The starting design is a 93-residue helical minibinder directed at a histone deacetylase interacting domain-containing protein from Basidiomycota. The target sequence may represent one domain of that protein.

Target: MATLNVKDALSYLDQVKVQFAEHPDVYNRFLDIMKDFKSQTIDTPGVIERVSTLFRGHPSLIQGFNTFLPPGYRIERPAALASPAQSTG

Starting design: GEEEEEEEEFRRKLARAYLLITFHMFFFLAEVEERAEEEDGEEAEELAEEFIEELREIVREIRDGEIARIIRRIVENVIRQLRAFIRERRAQQ

In silico complex, binder last:
């Protein structure tokens, strides 16, 4: 079972700051996802989708985020069998 | 049928609690880094204690005893790491 590591989390946040240094609103939008989750406006699949969209073009950030998810909720798992978003509505 | 729905609900509740702790940790670390750049070391300790209380409240609100036991163990480990992290930053100032 994955454990939560404070130094890894700090390193990840620094990576986000560096990759979006010219777009600081992206960091604030990341925080907004957290707030929406705390208020139950979105659920865990919703968080995964929003983070994937926010960090599109930054696969290292998406993979890094996965290390902080429970094993059954990692991004690479839900895309293969249940691609519910593949249909453009 | 009903057994699969109960197991999925258990896993969903567990994942939600896990993700809440993760997001609180990210939010805390982001705040501490901003405050450290402003040389507010004592304020970082106060933020850490507020964050620790938030984590304990998350555990207290969990109604499922098995989930609460699992999450409490994770929270206690995170708290220990946070205290070490704050001590290390103060020693390096």
């Amino acid at each position: 079972m994955a454990t939560l590591n404070v130094k890894d989390a700090l390193s990840y946040l620094d990576q986000v700051k560096v990759q979006f240094a010219e777009h600081p609103d992206v960091y604030n939008r990341f925080l907004d996802i957290m707030k929406d989750f705390k208020s139950q406006t979105i659920d865990t699949p919703g968080v995964i989708e929003r983070v994937s969209t926010l960090f599109r073009g930054h696969p290292s950030l998406i993979q890094g985020f996965n290390t902080f998810l429970p094993p059954g909720y990692r991004i690479e798992r839900p895309a293969a069998l249940a691609s519910p978003a593949q249909s453009t509505g | 049928g009903e057994e699969e729905e109960e197991e999925e609900e258990f896993r969903r509740k567990l994942a939600r609690a896990y993700l809440l702790i993760t997001f609180h940790m990210f939010f805390f670390l982001a705040e501490v880094e901003e405050r450290a750049e402003e040389e507010d070391g004592e304020e970082a300790e106060e933020l850490a204690e507020e964050f620790i209380e938030e984590l304990r409240e998350i555990v207290r609100e969990i109604r499922d005893g098995e989930i609460a036991r699992i999450i409490r163990r994770i929270v206690e480990n995170v708290i220990r790491q946070l205290r070490a992290f704050i001590r290390e930053r103060r020693a390096q100032q």

The binder lays its first helix across a largely hydrophobic surface. Its Phe23 and Phe26 sit among the target's Met34, Phe65 and neighbouring nonpolar residues, while its Leu19 and Leu20 rest on the target's Phe37. From the third helix, binder Gln81 hydrogen bonds to the backbone of target Leu4 and Val6, and binder Phe85 covers target Val6 and Leu10. Two salt bridges join binder Glu33 and Glu88 to target Lys17 and Lys7, respectively.

All structures and changes in binding described here are computed, and none has been checked by experiment. Each step modifies the running best, initially the starting design, and is compared with it.

## Step 1: Position 26

Binder Phe26, which touches the target's Ala9, Tyr12, Leu13, Phe30, Met34, Phe65 and Phe68, is changed to Leu. Predicted binding is essentially unchanged, and Phe26 stays. Leucine keeps Ala9, Leu13 and Met34 but loses the aromatic partners, suggesting that a partial hydrophobic filling is enough for this pocket.

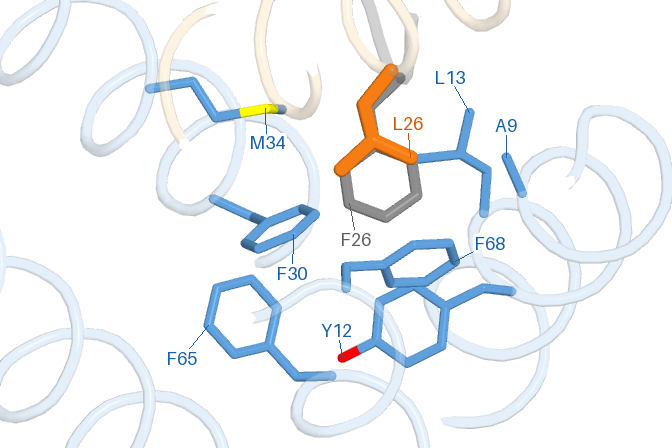
Phe26 to Leu, with the old side chain in gray, the new one in orange and the target's pocket, including Ala9, Leu13 and Met34, in blue. In every panel, a dashed line is a polar contact in that particular model; some don't hold up in repeat predictions, and the text doesn't count them.

## Step 2: Position 26

The next replacement is Phe26 to Met, in the same pocket of aliphatic and aromatic target residues. The variant scores about level with the running best and is set aside. Methionine reaches the target's Ala9, Phe30, Met34 and Phe68. Its flexible, nonpolar chain apparently makes an adequate substitute for the ring.

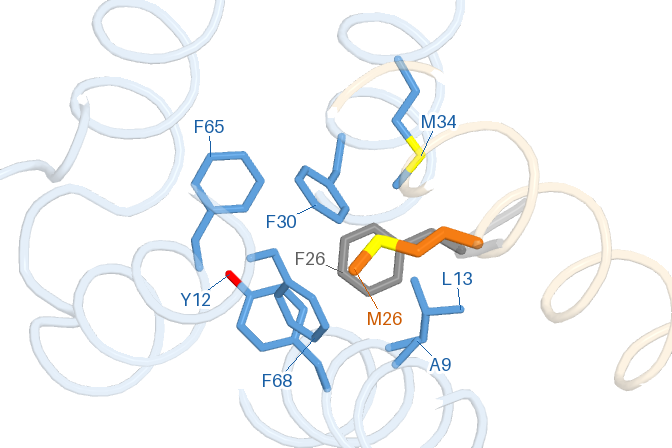
Phe26 to Met among target residues including Ala9, Phe30, Met34 and Phe68.

## Step 3: Position 21

Binder Ile21, which rests against target Leu4, becomes Phe. Computed binding goes down, so Ile21 remains. The ring finds no partner beyond Leu4, and binder Arg16 loses touch with target Gln40. The added bulk may be awkward to accommodate, although the contacts give no clear cause.

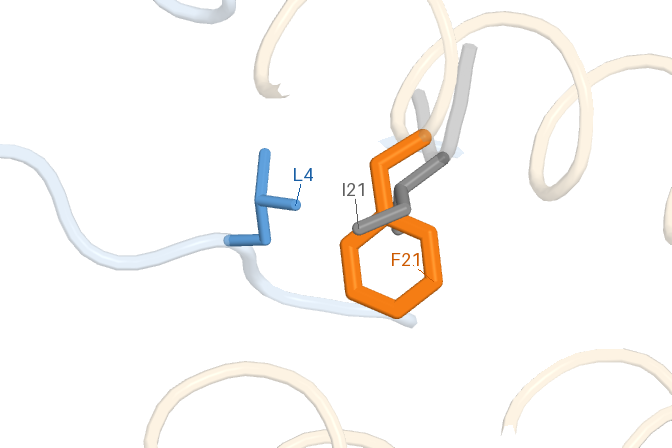
Ile21 to Phe beside the target's Leu4.

## Step 4: Positions 26 and 78

This step combines Phe26 to Lys, in the hydrophobic pocket, with Val78 to Met, where the third helix meets target Leu4. Predicted binding is sharply reduced, and both are discarded. The model can no longer place the binder reliably. Burying a charge among nonpolar side chains is the likely cause, though a contribution from Met78 cannot be excluded.

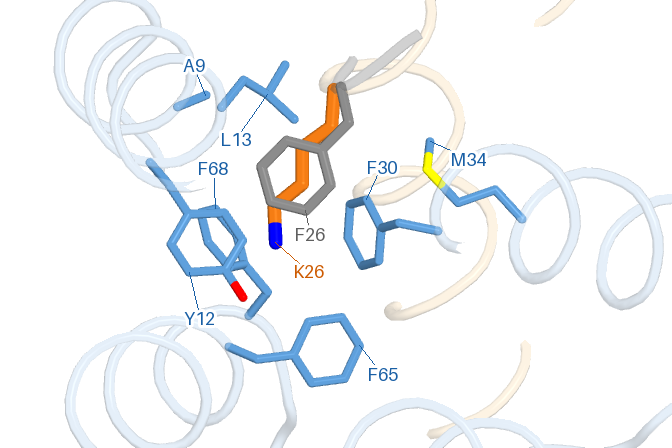
Phe26 to Lys, shown with the target's Tyr12, Phe30, Phe65, Phe68 and their neighbours.

## Step 5: Position 26

Phe26 to Tyr adds a hydroxyl to the ring that lies among the target's Tyr12, Phe30, Phe65 and Phe68. The replacement is expected to hurt and is not kept. Tyrosine retains every pocket contact except Phe65. Since Leu and Met also lose that contact without penalty, the more plausible cost is fitting a polar hydroxyl into an oily site.

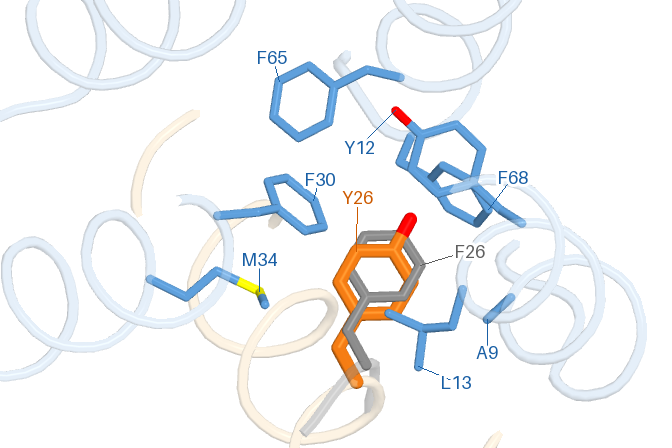
Phe26 to Tyr in the pocket lined by the target's Leu13, Phe30, Met34 and Phe65.

## Step 6: Positions 19 and 23

The replacements are Leu19 to Phe and Phe23 to Trp. Leu19 touches target Phe37 and Thr44, and Phe23 touches target Met34, Phe37, Val47 and Phe65. The pair scores below the running best and is dropped.

Both rings reach further: Phe19 adds the target's Val47, Phe65 and Leu69, and Trp23 adds its Phe30 and Val51. Meanwhile, binder Thr22 stops packing against target Phe68. Together the larger residues may overfill the groove and shift the helix, so more contact need not mean a better fit.

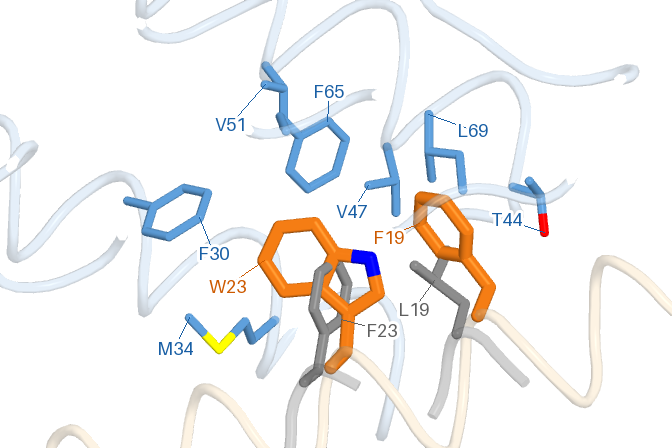
Leu19 to Phe and Phe23 to Trp near the target's Phe30, Val47, Val51, Phe65 and Leu69.

## Step 7: Positions 19 and 25

Binder Leu19, on target Phe37 and Thr44, becomes Gly, and binder Met25, on target Leu4, Val6 and Ala9, becomes Ser. Computed binding falls, and neither is retained. The small residues only graze Phe37 and Leu4, respectively, and binder Tyr18, Ile21 and Ile74 all lose their packing on Leu4. Lost hydrophobic surface is a likely explanation, and glycine may also loosen the helix.

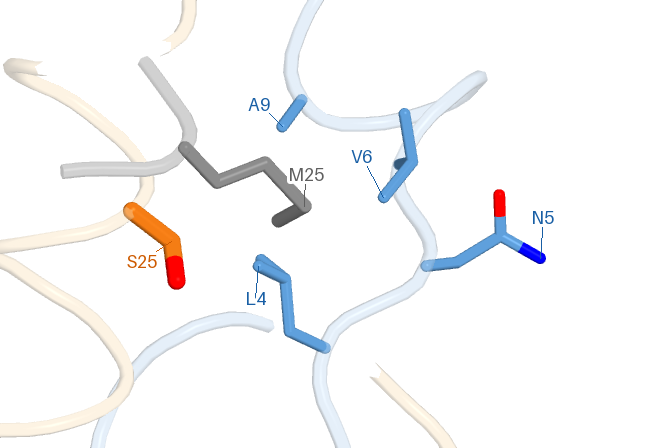
Met25 to Ser beside the target's Leu4, Asn5, Val6 and Ala9.

## Step 8: Position 82

Leu82 to Lys alters a third-helix residue that makes only glancing contact with target Val6. Predicted binding is reduced, so the running best stands. Lysine is just as marginal a contact, but neighbouring binder Gln81 loses its hydrogen bond to the backbone of target Leu4. The long, charged chain may disturb the seating of this helix.

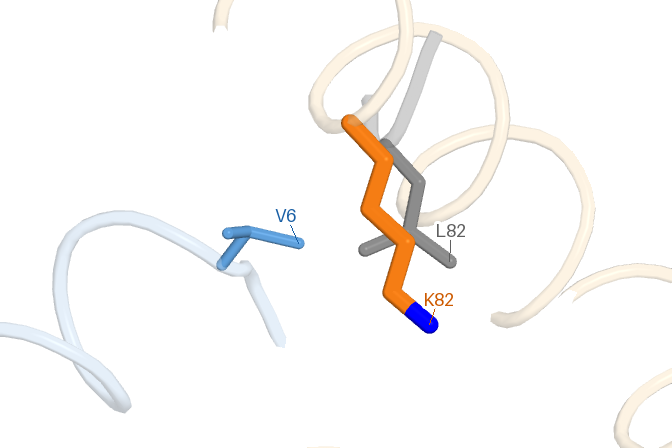
Leu82 to Lys near the target's Val6.

## Step 9: Positions 16 and 74

Arg16 to Val is paired with Ile74 to Val. The arginine lies against target Phe37 and Gln40, and the isoleucine against target Leu4. This combination is expected to hurt and is left behind. Val16 keeps only Phe37, while Val74 still meets Leu4. Shorter reach or valine's modest helix propensity could be responsible, but the two effects cannot be separated.

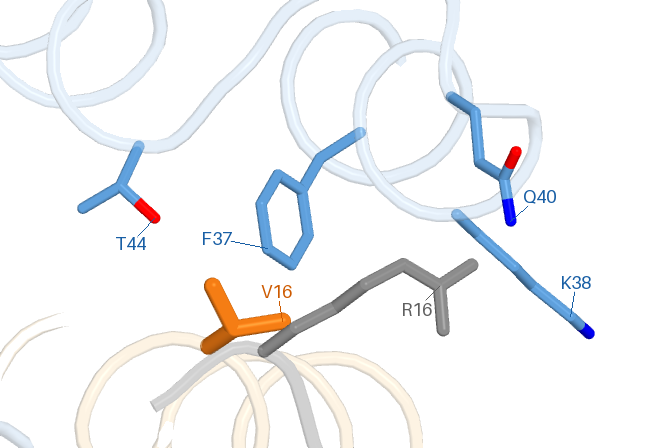
Arg16 to Val with the target's Phe37, Lys38, Gln40 and Thr44.

## Step 10: Positions 18 and 24

Here the replacements are Tyr18 to Gln and His24 to Asn. Tyr18 touches the target's Leu4, Leu69 and Pro70, and His24 lies against its Lys38. Predicted binding is improved, and this design becomes the running best.

Gln18 keeps only Pro70, while binder Leu19 now reaches both Leu69 and Pro70. Asn24 adds a hydrogen bond to Lys38, a natural pairing of an amide oxygen with an amino group. That bond, the removal of a bulky ring, or both may account for the gain.

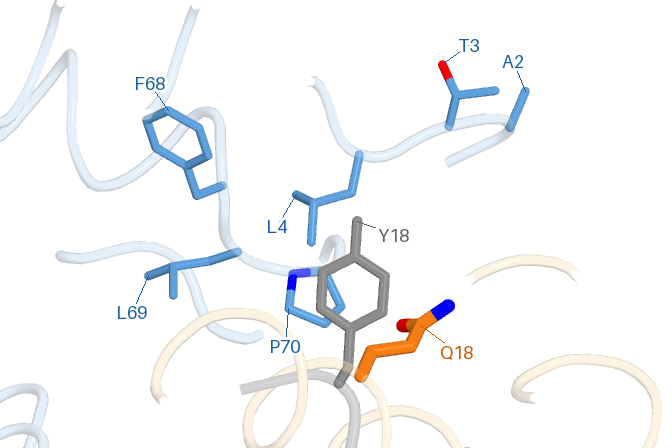
Tyr18 to Gln near the target's Leu4, Phe68, Leu69 and Pro70.

## Step 11: Position 54

In the running best, Glu54 of the binder's second helix forms a salt bridge with target Lys38. It is changed to Gln. Computed binding holds about steady, and Glu54 stays. Glutamine makes no persistent target contact, so the bridge seems dispensable, perhaps because it is exposed to water and binder Asn24 already engages the lysine.

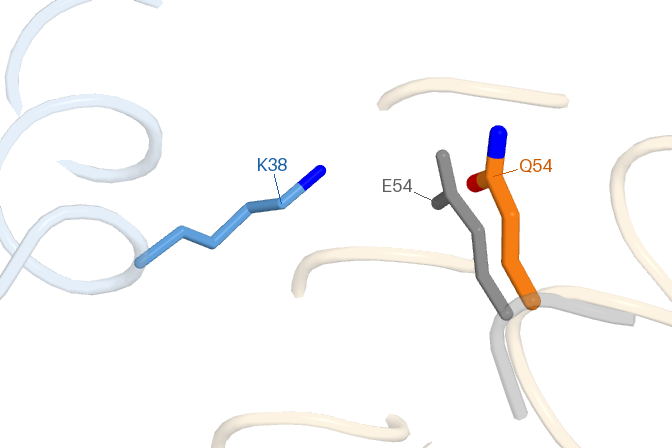
Glu54 to Gln with the target's Lys38.

## Step 12: Position 33

Glu33 to Lys reverses the charge of the binder residue paired with target Lys17. The variant scores about the same and is not adopted. Lys33 instead pairs with target Asp14 and leans on target Leu10. With both charges available nearby, one salt bridge apparently substitutes for another.

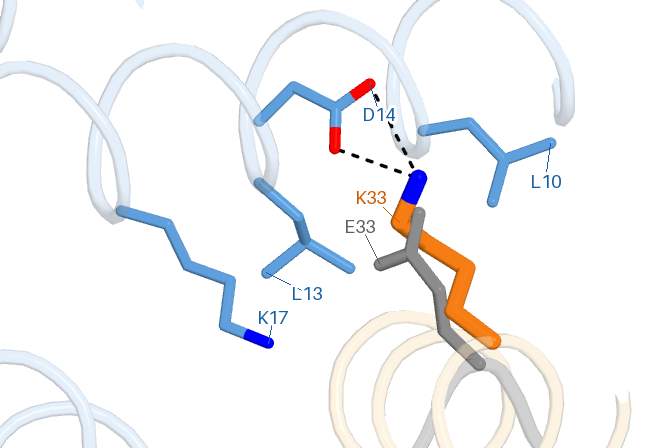
Glu33 to Lys near the target's Leu10, Leu13, Asp14 and Lys17.

## Step 13: Position 27

Binder Phe27, which only brushes target Leu31 and Lys35, becomes Leu. The replacement is expected to help and is carried forward. Leucine settles against the target's Leu31, Met34, Lys35 and Lys38, and binder Leu20 also packs against Lys38. The branched chain probably fits this surface, including the lysines' hydrocarbon stems, better than a flat ring does.

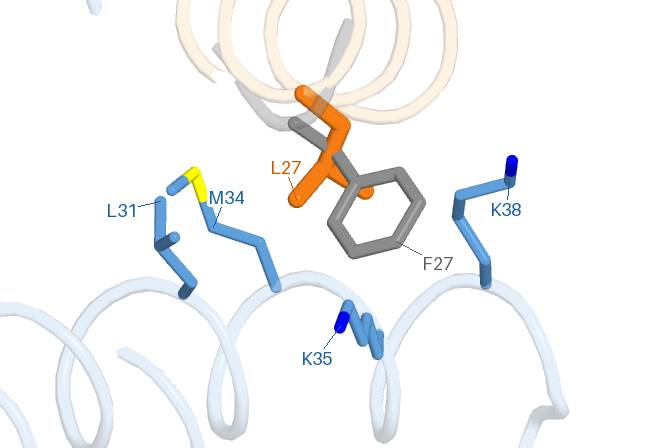
Phe27 to Leu against the target's Leu31, Met34, Lys35 and Lys38.

## Step 14: Position 21

Ile21 to Val shortens a binder side chain that now just skims target Leu4. Predicted binding is unchanged, and Ile21 is retained. Valine makes similarly faint contact. Taken with the Phe result, this suggests that the position tolerates a little less bulk more readily than extra bulk.

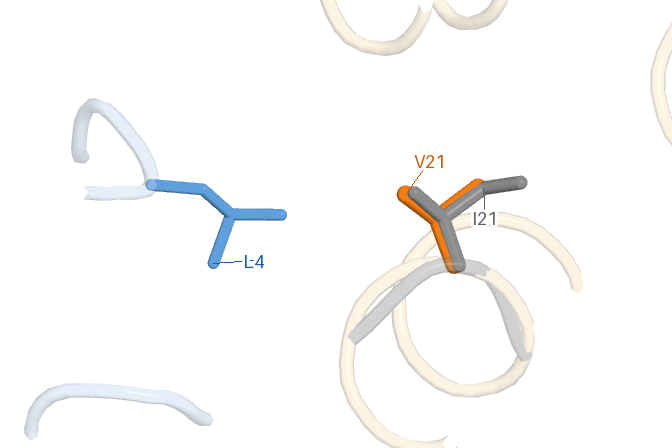
Ile21 to Val beside the target's Leu4.

## Step 15: Positions 2 and 82

Glu2 to Arg accompanies Leu82 to Thr. Binder Glu2 has no lasting target contact, while Leu82 now rests on target Val6. Computed binding goes up, and both replacements join the running best.

Arg2 also stays clear of the target, Thr82 only grazes Val6, and binder Ile21 regains its packing on target Leu4. These contacts do not explain the gain, and neither replacement can be credited alone.

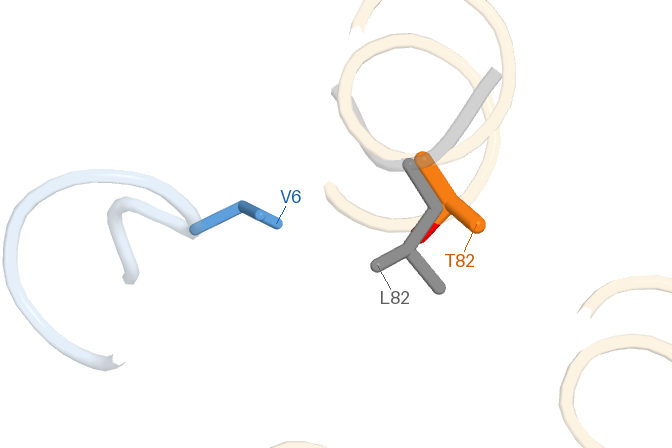
Leu82 to Thr near the target's Val6.

## Step 16: Position 29

Binder Leu29, which covers target Val6, Ala9 and Leu10, is changed to Val. The result scores level with the running best, so Leu29 stays. Valine keeps Leu10 and exchanges the other partners for target Leu13. This hydrophobic patch seems to accept either aliphatic shape.

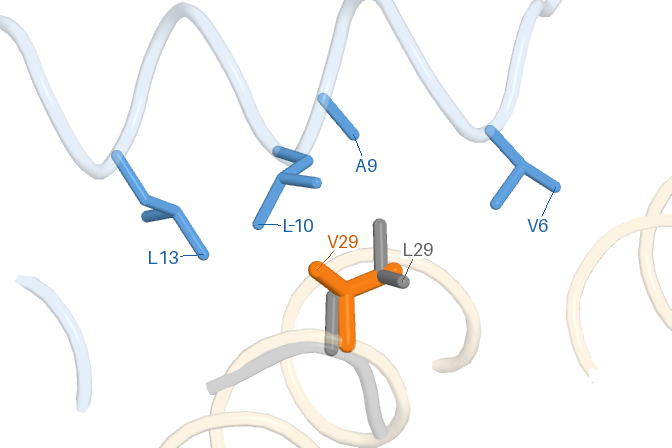
Leu29 to Val over the target's Val6, Ala9, Leu10 and Leu13.

## Step 17: Positions 35 and 49

Arg35 to Tyr and Glu49 to Arg alter binder residues in the first and second helices that have no regular target partner. Computed binding hardly moves, and neither is kept. The new side chains also remain off the interface, which is consistent with the neutral result.

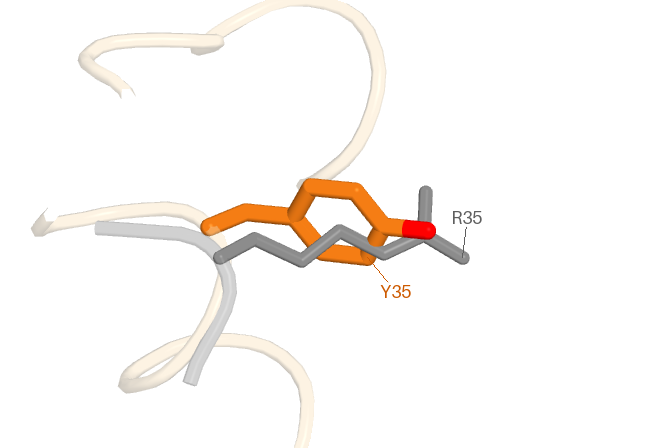
Arg35 to Tyr, with no target residue close enough to be drawn.

## Step 18: Positions 33 and 54

Glu33 to Arg is combined with Glu54 to Asp. Binder Glu33 now touches target Leu10 and lies near the like-charged target Asp14, while Glu54 has no stable target contact. Predicted binding is about the same, and the running best stands. Arg33 keeps Leu10 and forms a salt bridge with Asp14, and Asp54 barely reaches target Lys38. As with Lys33, the new charge pair may be too exposed to count for much.

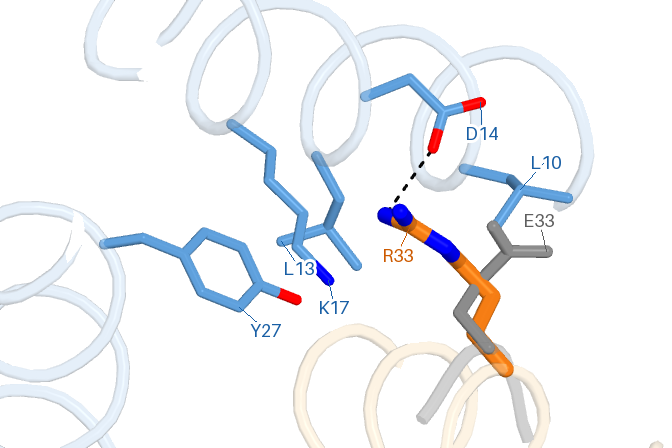
Glu33 to Arg among the target's Leu10, Leu13, Asp14, Lys17 and Tyr27.

## What the target favors

The best design overall comes from step 15 and carries Glu2 to Arg, Tyr18 to Gln, His24 to Asn, Phe27 to Leu and Leu82 to Thr. It scores far above the starting design, and its interface is predicted with confidence.

Final design: GREEEEEEEFRRKLARAQLLITFNMFLFLAEVEERAEEEDGEEAEELAEEFIEELREIVREIRDGEIARIIRRIVENVIRQTRAFIRERRAQQ

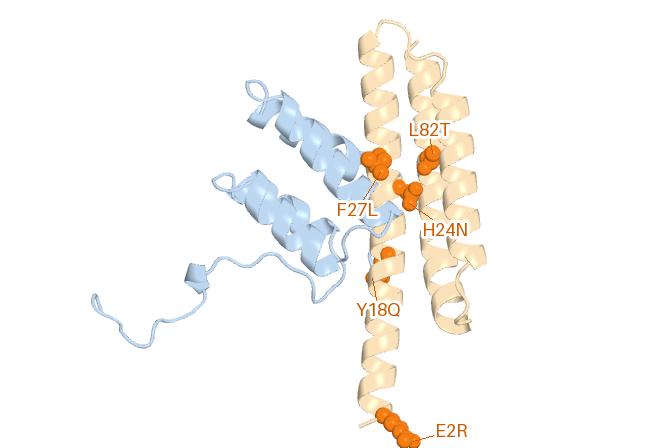
The final complex, with the target in pale blue, the binder in pale orange and side chains that differ from the start as orange spheres.

The predictions favor a hydrophobic first helix with side chains sized to the target's groove. Binder Leu19, Leu20 and Phe23 cover target Phe37, and binder Met25 and Leu29 cover target Val6 and Ala9. Position 26 calls for a nonpolar residue, whether Phe, Leu or Met, and position 27 prefers Leu to Phe. At the margins, Gln18 and Asn24 are favored as a pair, with Asn24 hydrogen bonding to target Lys38. The third helix supports this arrangement through Val78, Phe85 and the hydrogen bonds from Gln81 to the target's backbone.

The predictions argue against polar or charged groups at binder position 26, Phe at 21 and Lys at 82. They also disfavor enlarging 19 and 23 together, trimming 19 and 25 together, and placing Val at both 16 and 74. Rearranging the peripheral charges at 33 and 54 brings little computed benefit, so a well-fitted nonpolar core appears to matter more than extra salt bridges.